# Residue replacements in a nanobody against a Roadblock/LAMTOR2 domain-containing protein

## The site and its chemical problem

The target is a Roadblock/LAMTOR2 domain-containing protein from Thermofilum pendens. The surface considered here is largely greasy: leucines L19, L23, L100, L103, L104 and L107 lie on helices, with L5, I8 and L11 in nearby loops. Charge surrounds and interrupts this surface, with acidic E7, D97 and D99 and basic K3 and K94. A binder must therefore cover leucine-rich ground without setting the wrong charge, or too much bulk, against its borders.

Target sequence: MSKPLVEIEELTTESVTKLLLSLGAERVAVFSEDWKLLFAHPTEEEGDSLKSIGASLSIFLDESSPWLFLRREERTVVLVKVEGAFIVVEGDIKPSDADLVVLLGRLLVE

The binder is a nanobody, numbered sequentially along the chain shown rather than by an antibody scheme.

Starting binder sequence: QVQLVETGGGLVQPGGSLRLSCTASGFTLSDYLNTWYRQAPGKQRELVAVILPGGDWSNYTDSVRGRFTISRDNTKNMVYLQMNSLKPEDTAVYYCNVVGDDSWGQGTQVTVSS

A model of the two together, with the target as the first chain:
């Protein structure tokens, strides 16, 4: 998978999203704690489509590990809980990149 | 063409220290988010650390937090990984890369053993 490298001068929502896409993300969403859409990529409709799987998976978050990685076939969902928000990243993300996706995903809120 | 070269690995006793270096030819590291990954025998490659071009944000996987420090010297086009308090479970081949690049160099072997 040869994707263009992402040049970064500073971390913004736009640049973080591009980094996530370079790691295999295709849909990215940020939701409030009551699952209201706060941010979406590529469109609000596609981001909002992540609500049901994000909410369903959120019940399995560990108190000591507020994120999870679910991969089935070639589709991956990464769910991250931070204070005040849920971040859902979906695409073809390698298991070896899970930690990086979690760290970058948190920057969408902070 | 991107070419990243890792150096500085070696054999060290538990509790010891090593400093890894990453150099690049063919592009400027300071344009990218830089990473260190590692791969132990029989395991998948895993993130160790990541740093912003300016060096003002860095982060680590939990298993190395507090023991490893990623840094950069943009004037030399270099990224470093200072590894302190090394443990046998840190034994792996270490790779540097930039976020989004799926090409990997040869890496540098770190072996922590008595």

In the starting model, binder V50, W57, N59 and V99 met the helical leucines, while D31 and Y32 sat beside the target's E7. All structures and outcomes here were computed, not measured: a structure prediction model scored each interface, and those scores decided whether a replacement was expected to help binding.

## G100K

The first candidate replaced glycine with lysine at binder position 100, in CDR3, and was a far poorer predicted binder than the parent, which was kept. G100 had made only slight contact with the target's L5, S22 and L23. With K100, the model no longer placed the binder with confidence. A likely reason is size: a long, charged side chain was introduced where glycine had none, next to two leucines.

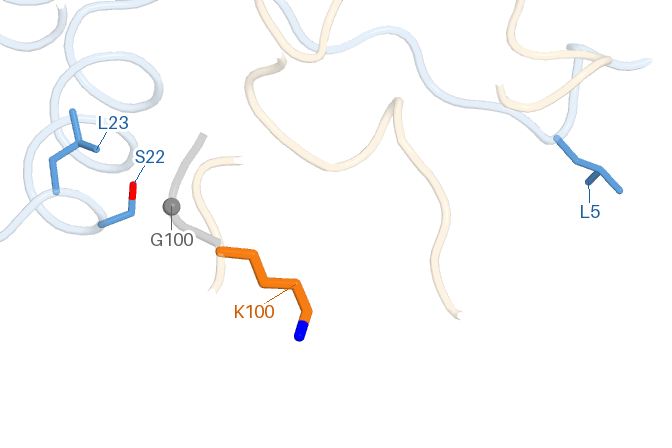
G100K, with the old side chain in gray, the new one in orange and target residues L5, S22 and L23 in blue. Throughout, dashed lines are the polar contacts of just the one model drawn; a bond that most other predictions lack is treated as absent in the text.

## P53Y

Binder position 53, in CDR2, was changed from proline to tyrosine. This gave a better predicted binder, and Y53 was carried into the new parent. The gain did not come with an obvious new contact: P53 had rested against the target's I8, whereas Y53 held no lasting contact with the target. Neighboring L52 reached I8 instead, and T61 came up against D99. These shifts may have contributed, but the contacts do not fully explain the result.

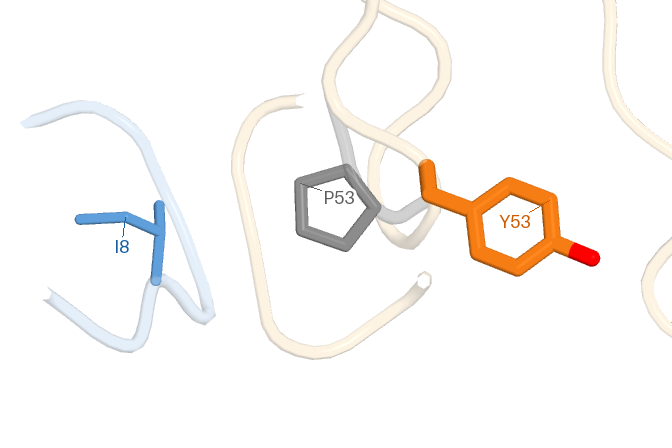
P53Y in CDR2, shown with target residue I8.

## N59V

Valine replaced asparagine at binder position 59, also in CDR2. The result was a large predicted loss, and the parent stayed in place. N59 had packed against the target's L103, a contact that might seem to invite a greasier partner. Instead, the binder's placement became uncertain. The loss of asparagine's polar group is a plausible cause, since valine is of broadly similar size but cannot form hydrogen bonds through its side chain.

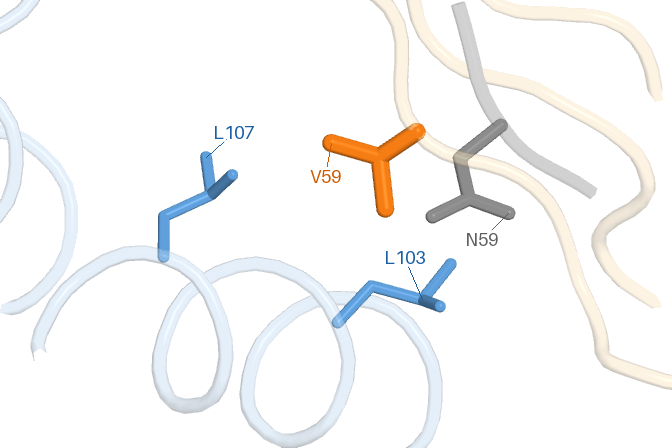
N59V in CDR2, shown with target residues L103 and L107.

## V50F with S58T

Two CDR2 replacements were made together: phenylalanine for V50 and threonine for S58. The pair made a far poorer predicted binder, so neither was kept. V50 had packed against the target's L100, while S58 had no lasting target contact. Neither new residue was placed reliably. Phenylalanine's extra bulk may have been hard to fit, but this candidate alone could not separate the two effects.

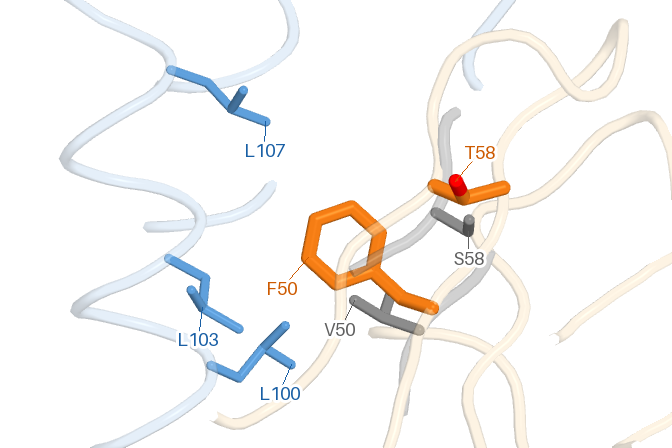
V50F and S58T, shown with target residues L100, L103 and L107.

## V50F with W57D

Here phenylalanine at position 50 was combined with aspartate in place of W57, another CDR2 residue. Again the predicted loss was large, and the parent was unchanged. V50 had covered L100 of the target, and W57 had spanned L11 and L107. The model gave no dependable arrangement for the pair. Exchanging a broad aromatic ring for a small acid would be expected to suit leucines badly, yet the share owed to each replacement remained open.

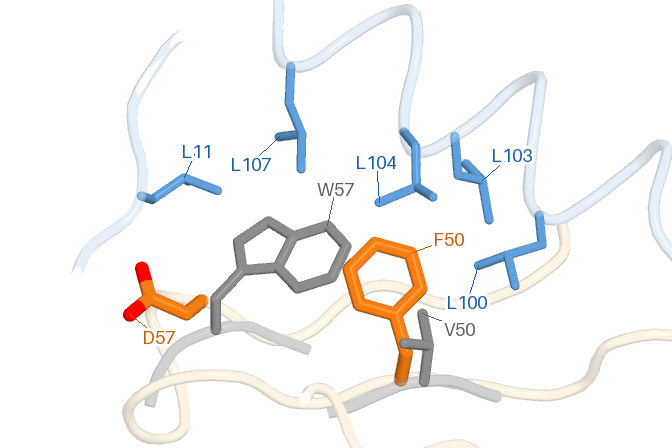
V50F and W57D, shown with target residues L11, L100, L103, L104 and L107.

## V50F

Tested alone, phenylalanine at binder position 50 was also a far poorer predicted binder, and V50 was retained. This replacement was therefore enough by itself to cause a large predicted loss. The valine's packing on the target's L100 gave way to an unsettled interface. Both side chains are nonpolar, so size is the likelier problem: the space beside L100 appears to suit valine better than a large ring.

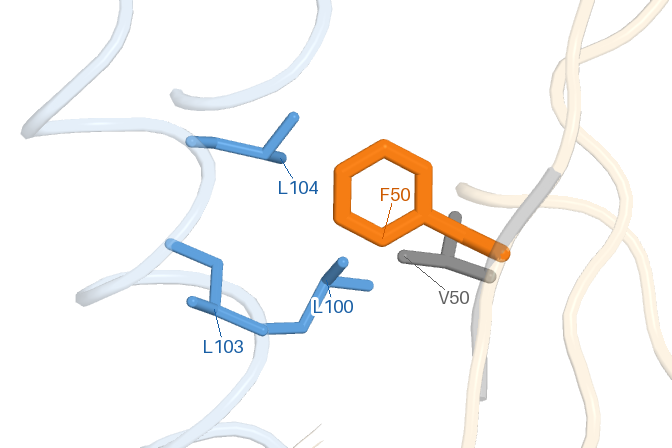
V50F alone, shown with target residues L100, L103 and L104.

## D31K

Lysine replaced aspartate at binder position 31, in CDR1. The candidate was a better predicted binder, and K31 joined Y53 in the parent. D31 had placed its negative charge close to that of the target's E7. K31 still packed on E7, and the backbone hydrogen bond between position 31 and the target's I8 was preserved. The simplest inference is that removing the clash of like charges helped, with a positive side chain better suited to this acidic neighbor.

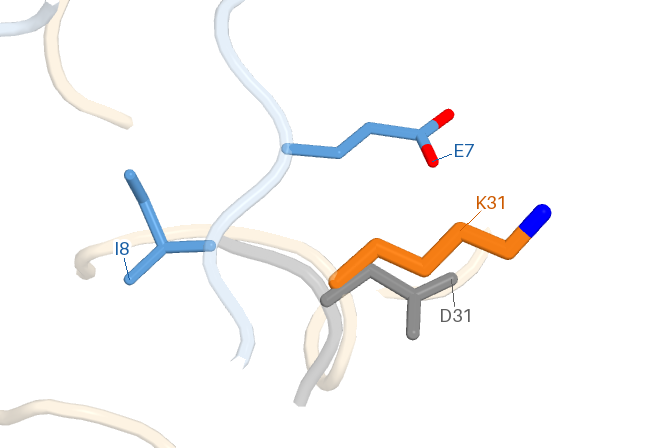
D31K in CDR1, shown with target residues E7 and I8.

## L52S with Y53P

Two adjacent CDR2 residues changed together: L52 became serine, and Y53 returned to proline. Together they gave another predicted gain, and the new parent carried K31, S52 and P53. L52 had packed on the target's I8 and L11, whereas S52 made only a light contact with L11. P53 regained its place against I8, where binder L33 also made contact. The smaller serine may have let these neighbors settle, but the gain belongs to the pair and cannot be divided between them.

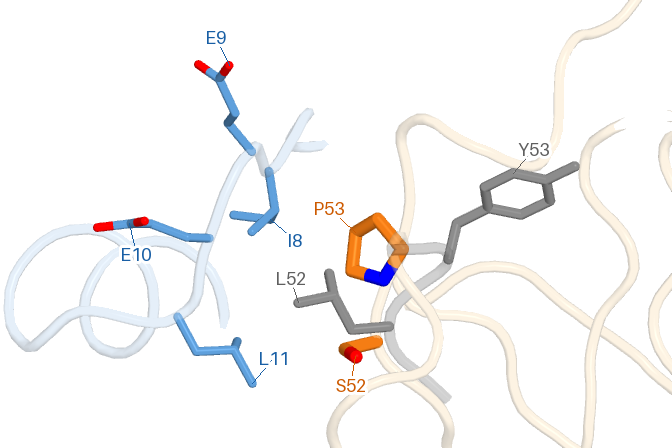
L52S and Y53P, shown with target residues I8, E9, E10 and L11.

## S52G with G100D

Glycine at binder position 52 was paired with aspartate at position 100. This was a far poorer predicted binder, and the parent was kept. S52 had only brushed the target's L11, while G100 had lightly touched K3, L5, S22 and L23. Neither replacement was positioned with confidence. A charged side chain close to L5 and L23 is a reasonable suspect, although the pairing leaves the contribution of S52G unknown.

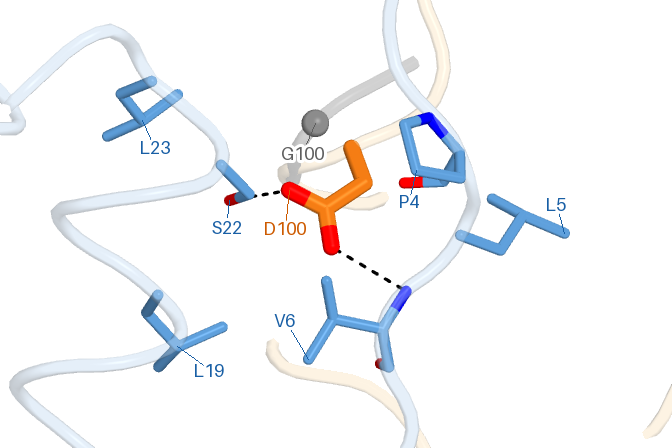
G100D in CDR3, shown with target residues P4, L5, V6, L19, S22 and L23.

## P53M

Methionine in place of proline at binder position 53 produced essentially no predicted change, and P53 stayed in the parent. The longer side chain kept the contact with the target's I8 and added E10 and L11. Elsewhere, binder D101 came to pack on L5, and binder E46 no longer sat close to the like-charged D99. More contact did not bring a predicted advantage, and the contacts do not show why.

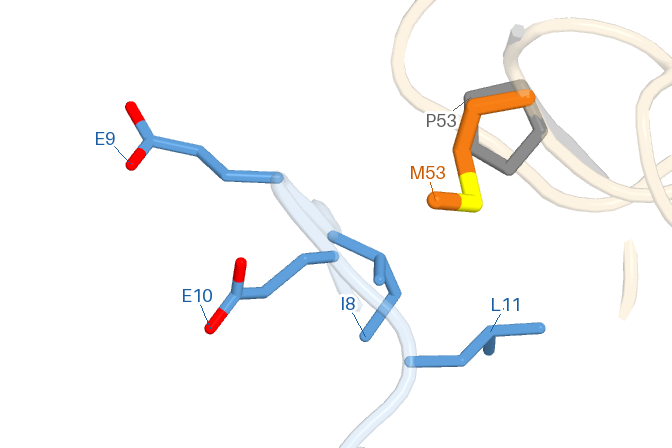
P53M in CDR2, shown with target residues I8, E9, E10 and L11.

## N59V in the K31, S52 parent

Valine was placed at binder position 59 once more, now alongside K31, S52 and P53. The candidate was again a far poorer predicted binder, so N59 remained. As before, asparagine's packing on the target's L103 was replaced by an arrangement the model could not fix with confidence. The earlier changes had not made valine acceptable, which is consistent with a need for polarity at this position.

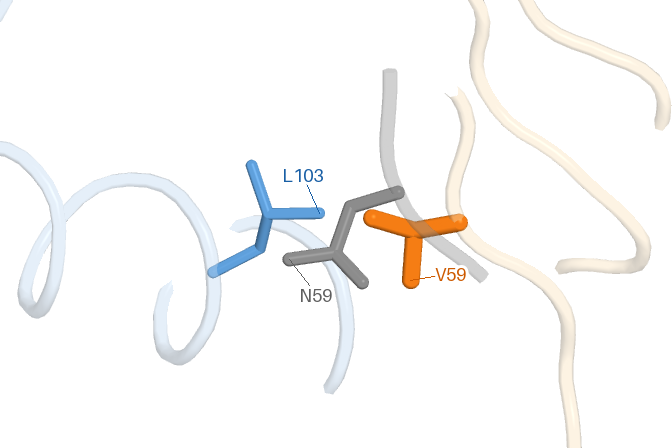
N59V in the later parent, shown with target residue L103.

## K31R with N59D

Arginine at binder position 31 was combined with aspartate at position 59. The candidate was predicted to bind about as well as the parent, which was left unchanged. R31 kept the packing on the target's E7 and the backbone hydrogen bond to I8, and added a salt bridge with E7. D59 kept the contact with L103. Both replacements preserved the general character of the side chain, positive at 31 and polar at 59, which may be why the pair was tolerated. Opposing individual effects cannot be excluded.

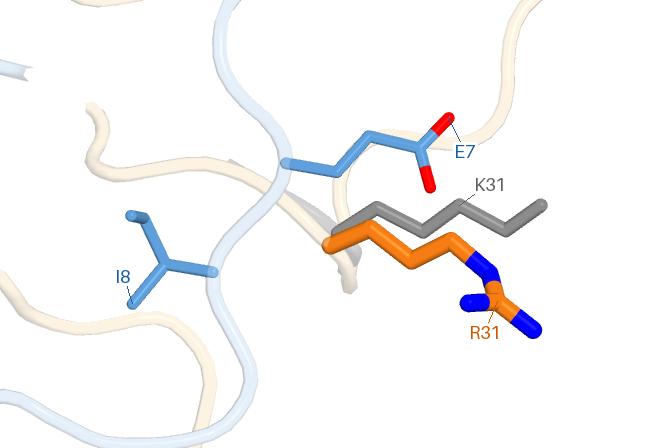
K31R in CDR1, shown with target residues E7 and I8.

## L33Y

Tyrosine replaced leucine at binder position 33, in CDR1, with a large predicted loss; L33 was retained. The leucine had packed on the target's I8, L11 and L19. Y33 kept I8 and L19 and reached L104, but lost L11, and binder W57 lost its contact with L11 as well. Tyrosine's greater size and its polar hydroxyl probably fit this greasy setting less well than leucine did.

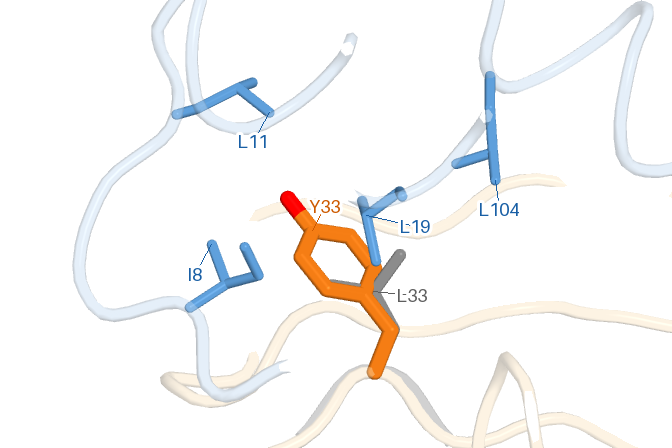
L33Y in CDR1, shown with target residues I8, L11, L19 and L104.

## G100K in the K31, S52 parent

Lysine at binder position 100 was examined again in the later parent. It was a poorer predicted binder, by a plain margin, and G100 was kept. This time the side chain was placed: K100 packed on the target's S22 and L23 and formed a salt bridge with D97, but it also lay near the like-charged K94. Binder L33 lost its contact with I8. The favorable charge pairing evidently did not offset the cost of introducing a long side chain here.

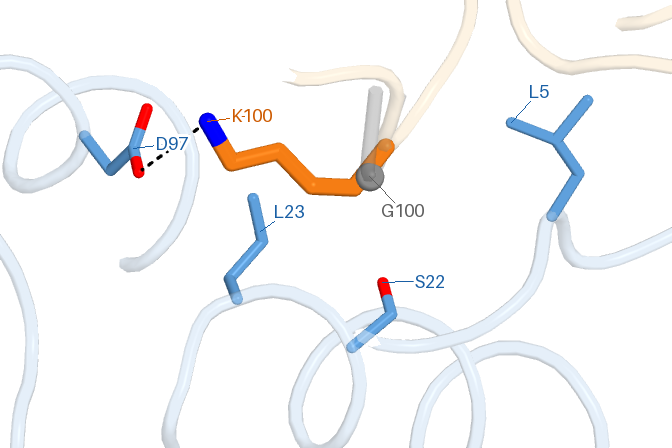
G100K in the later parent, shown with target residues L5, S22, L23 and D97.

## W57D

With aspartate alone replacing tryptophan at binder position 57, the candidate was a far poorer predicted binder, and W57 stayed. D57 still touched the target's L11 but gave up L107. The losses spread further, as binder Y37 lost its hydrogen bond to D97 and V50 its packing on L100. A small, charged side chain is a poor substitute for a broad aromatic one among leucines, which probably accounts for much of the result.

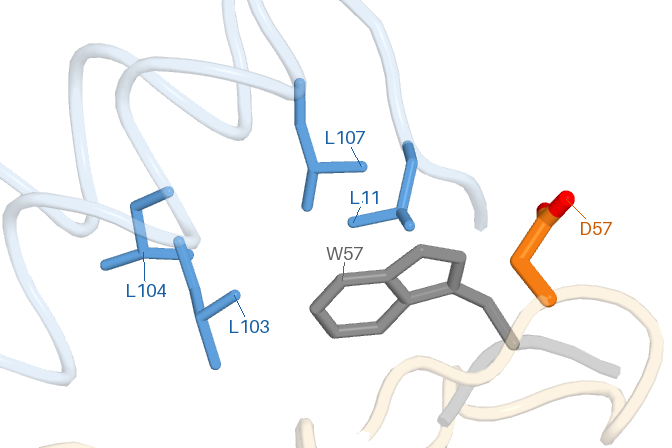
W57D in CDR2, shown with target residues L11, L103, L104 and L107.

## N59I

Isoleucine at binder position 59 brought another large predicted loss, leaving the parent unchanged. N59's contact with the target's L103 was not replaced by any reliable new placement. Like valine, isoleucine is nonpolar and branched close to the backbone. Its failure in the model strengthens the inference that greasiness alone does not satisfy this position, even beside a leucine.

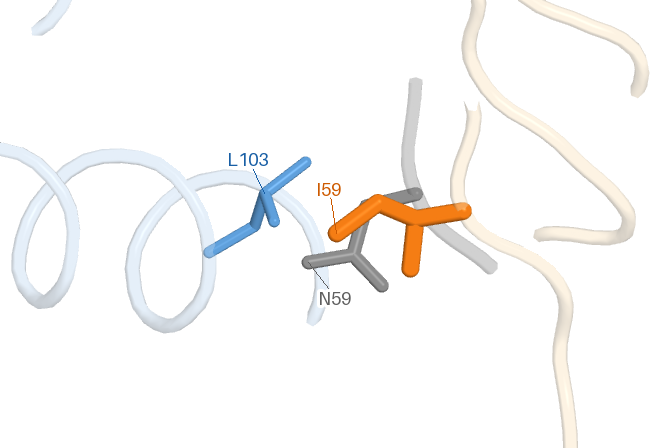
N59I in CDR2, shown with target residue L103.

## D102S

Serine replaced aspartate at binder position 102, in CDR3, with no meaningful predicted change, so D102 was retained. Both side chains made only a slight contact with the target's K94. Aspartate's negative charge might have been expected to matter beside a lysine, but so light a contact probably contributed little.

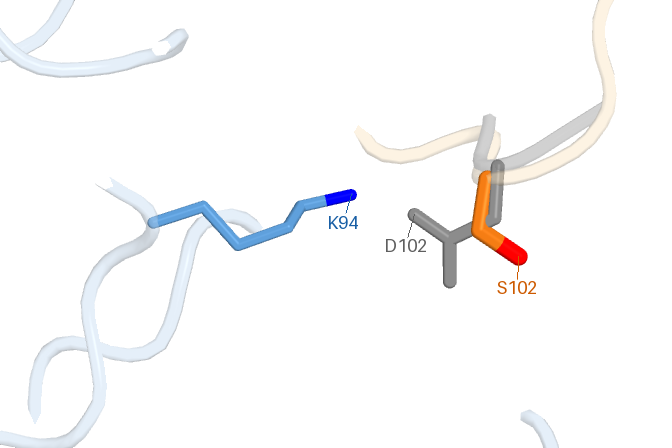
D102S in CDR3, shown with target residue K94.

## The resulting binder

The best design was the parent carrying K31 and S52, with proline at position 53 as in the starting binder. It was a far better predicted binder than the start, with a confidently modelled interface.

Final binder sequence: QVQLVETGGGLVQPGGSLRLSCTASGFTLSKYLNTWYRQAPGKQRELVAVISPGGDWSNYTDSVRGRFTISRDNTKNMVYLQMNSLKPEDTAVYYCNVVGDDSWGQGTQVTVSS

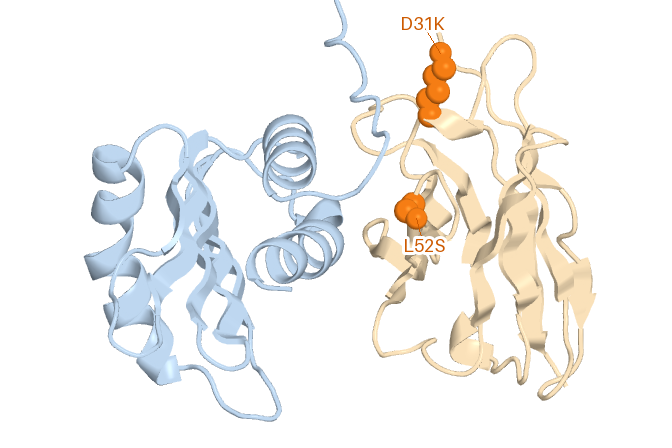
The whole final complex, with the target in pale blue, the binder in pale orange and the side chains that differ from the start as orange spheres.

## What this target wants from a binder

The predictions favor a fitted, mostly nonpolar center. Binder V50 against the target's L100, W57 across L11 and L107, and L33 against I8, L11 and L19 appear to carry much of the interface. Phenylalanine at 50, aspartate at 57 and tyrosine at 33 each brought a large predicted loss when tested alone. V99, which packs on L19, L23 and L100, looks equally central, but it was never varied.

Polarity still has a place. Position 59 favors asparagine over valine or isoleucine despite its leucine neighbor; aspartate was tolerated, though only alongside K31R. At position 31, facing the target's E7, a positive side chain is preferred to a negative one. Lysine and arginine looked similar, with the same caveat about pairing.

Position 100 is best left as glycine. Lysine was poorer in both parents, and aspartate failed in company with S52G. Serine at 52 is favored together with proline at 53, but its separate value is unproven. Position 53 depends on its surroundings: tyrosine helped beside L52, yet the later return to proline came with a gain when L52 also became serine, and methionine then matched proline. Position 102 seems to allow either aspartate or serine.

The main things to avoid are bulk beside L100, charge among the leucines, and negative charge next to E7.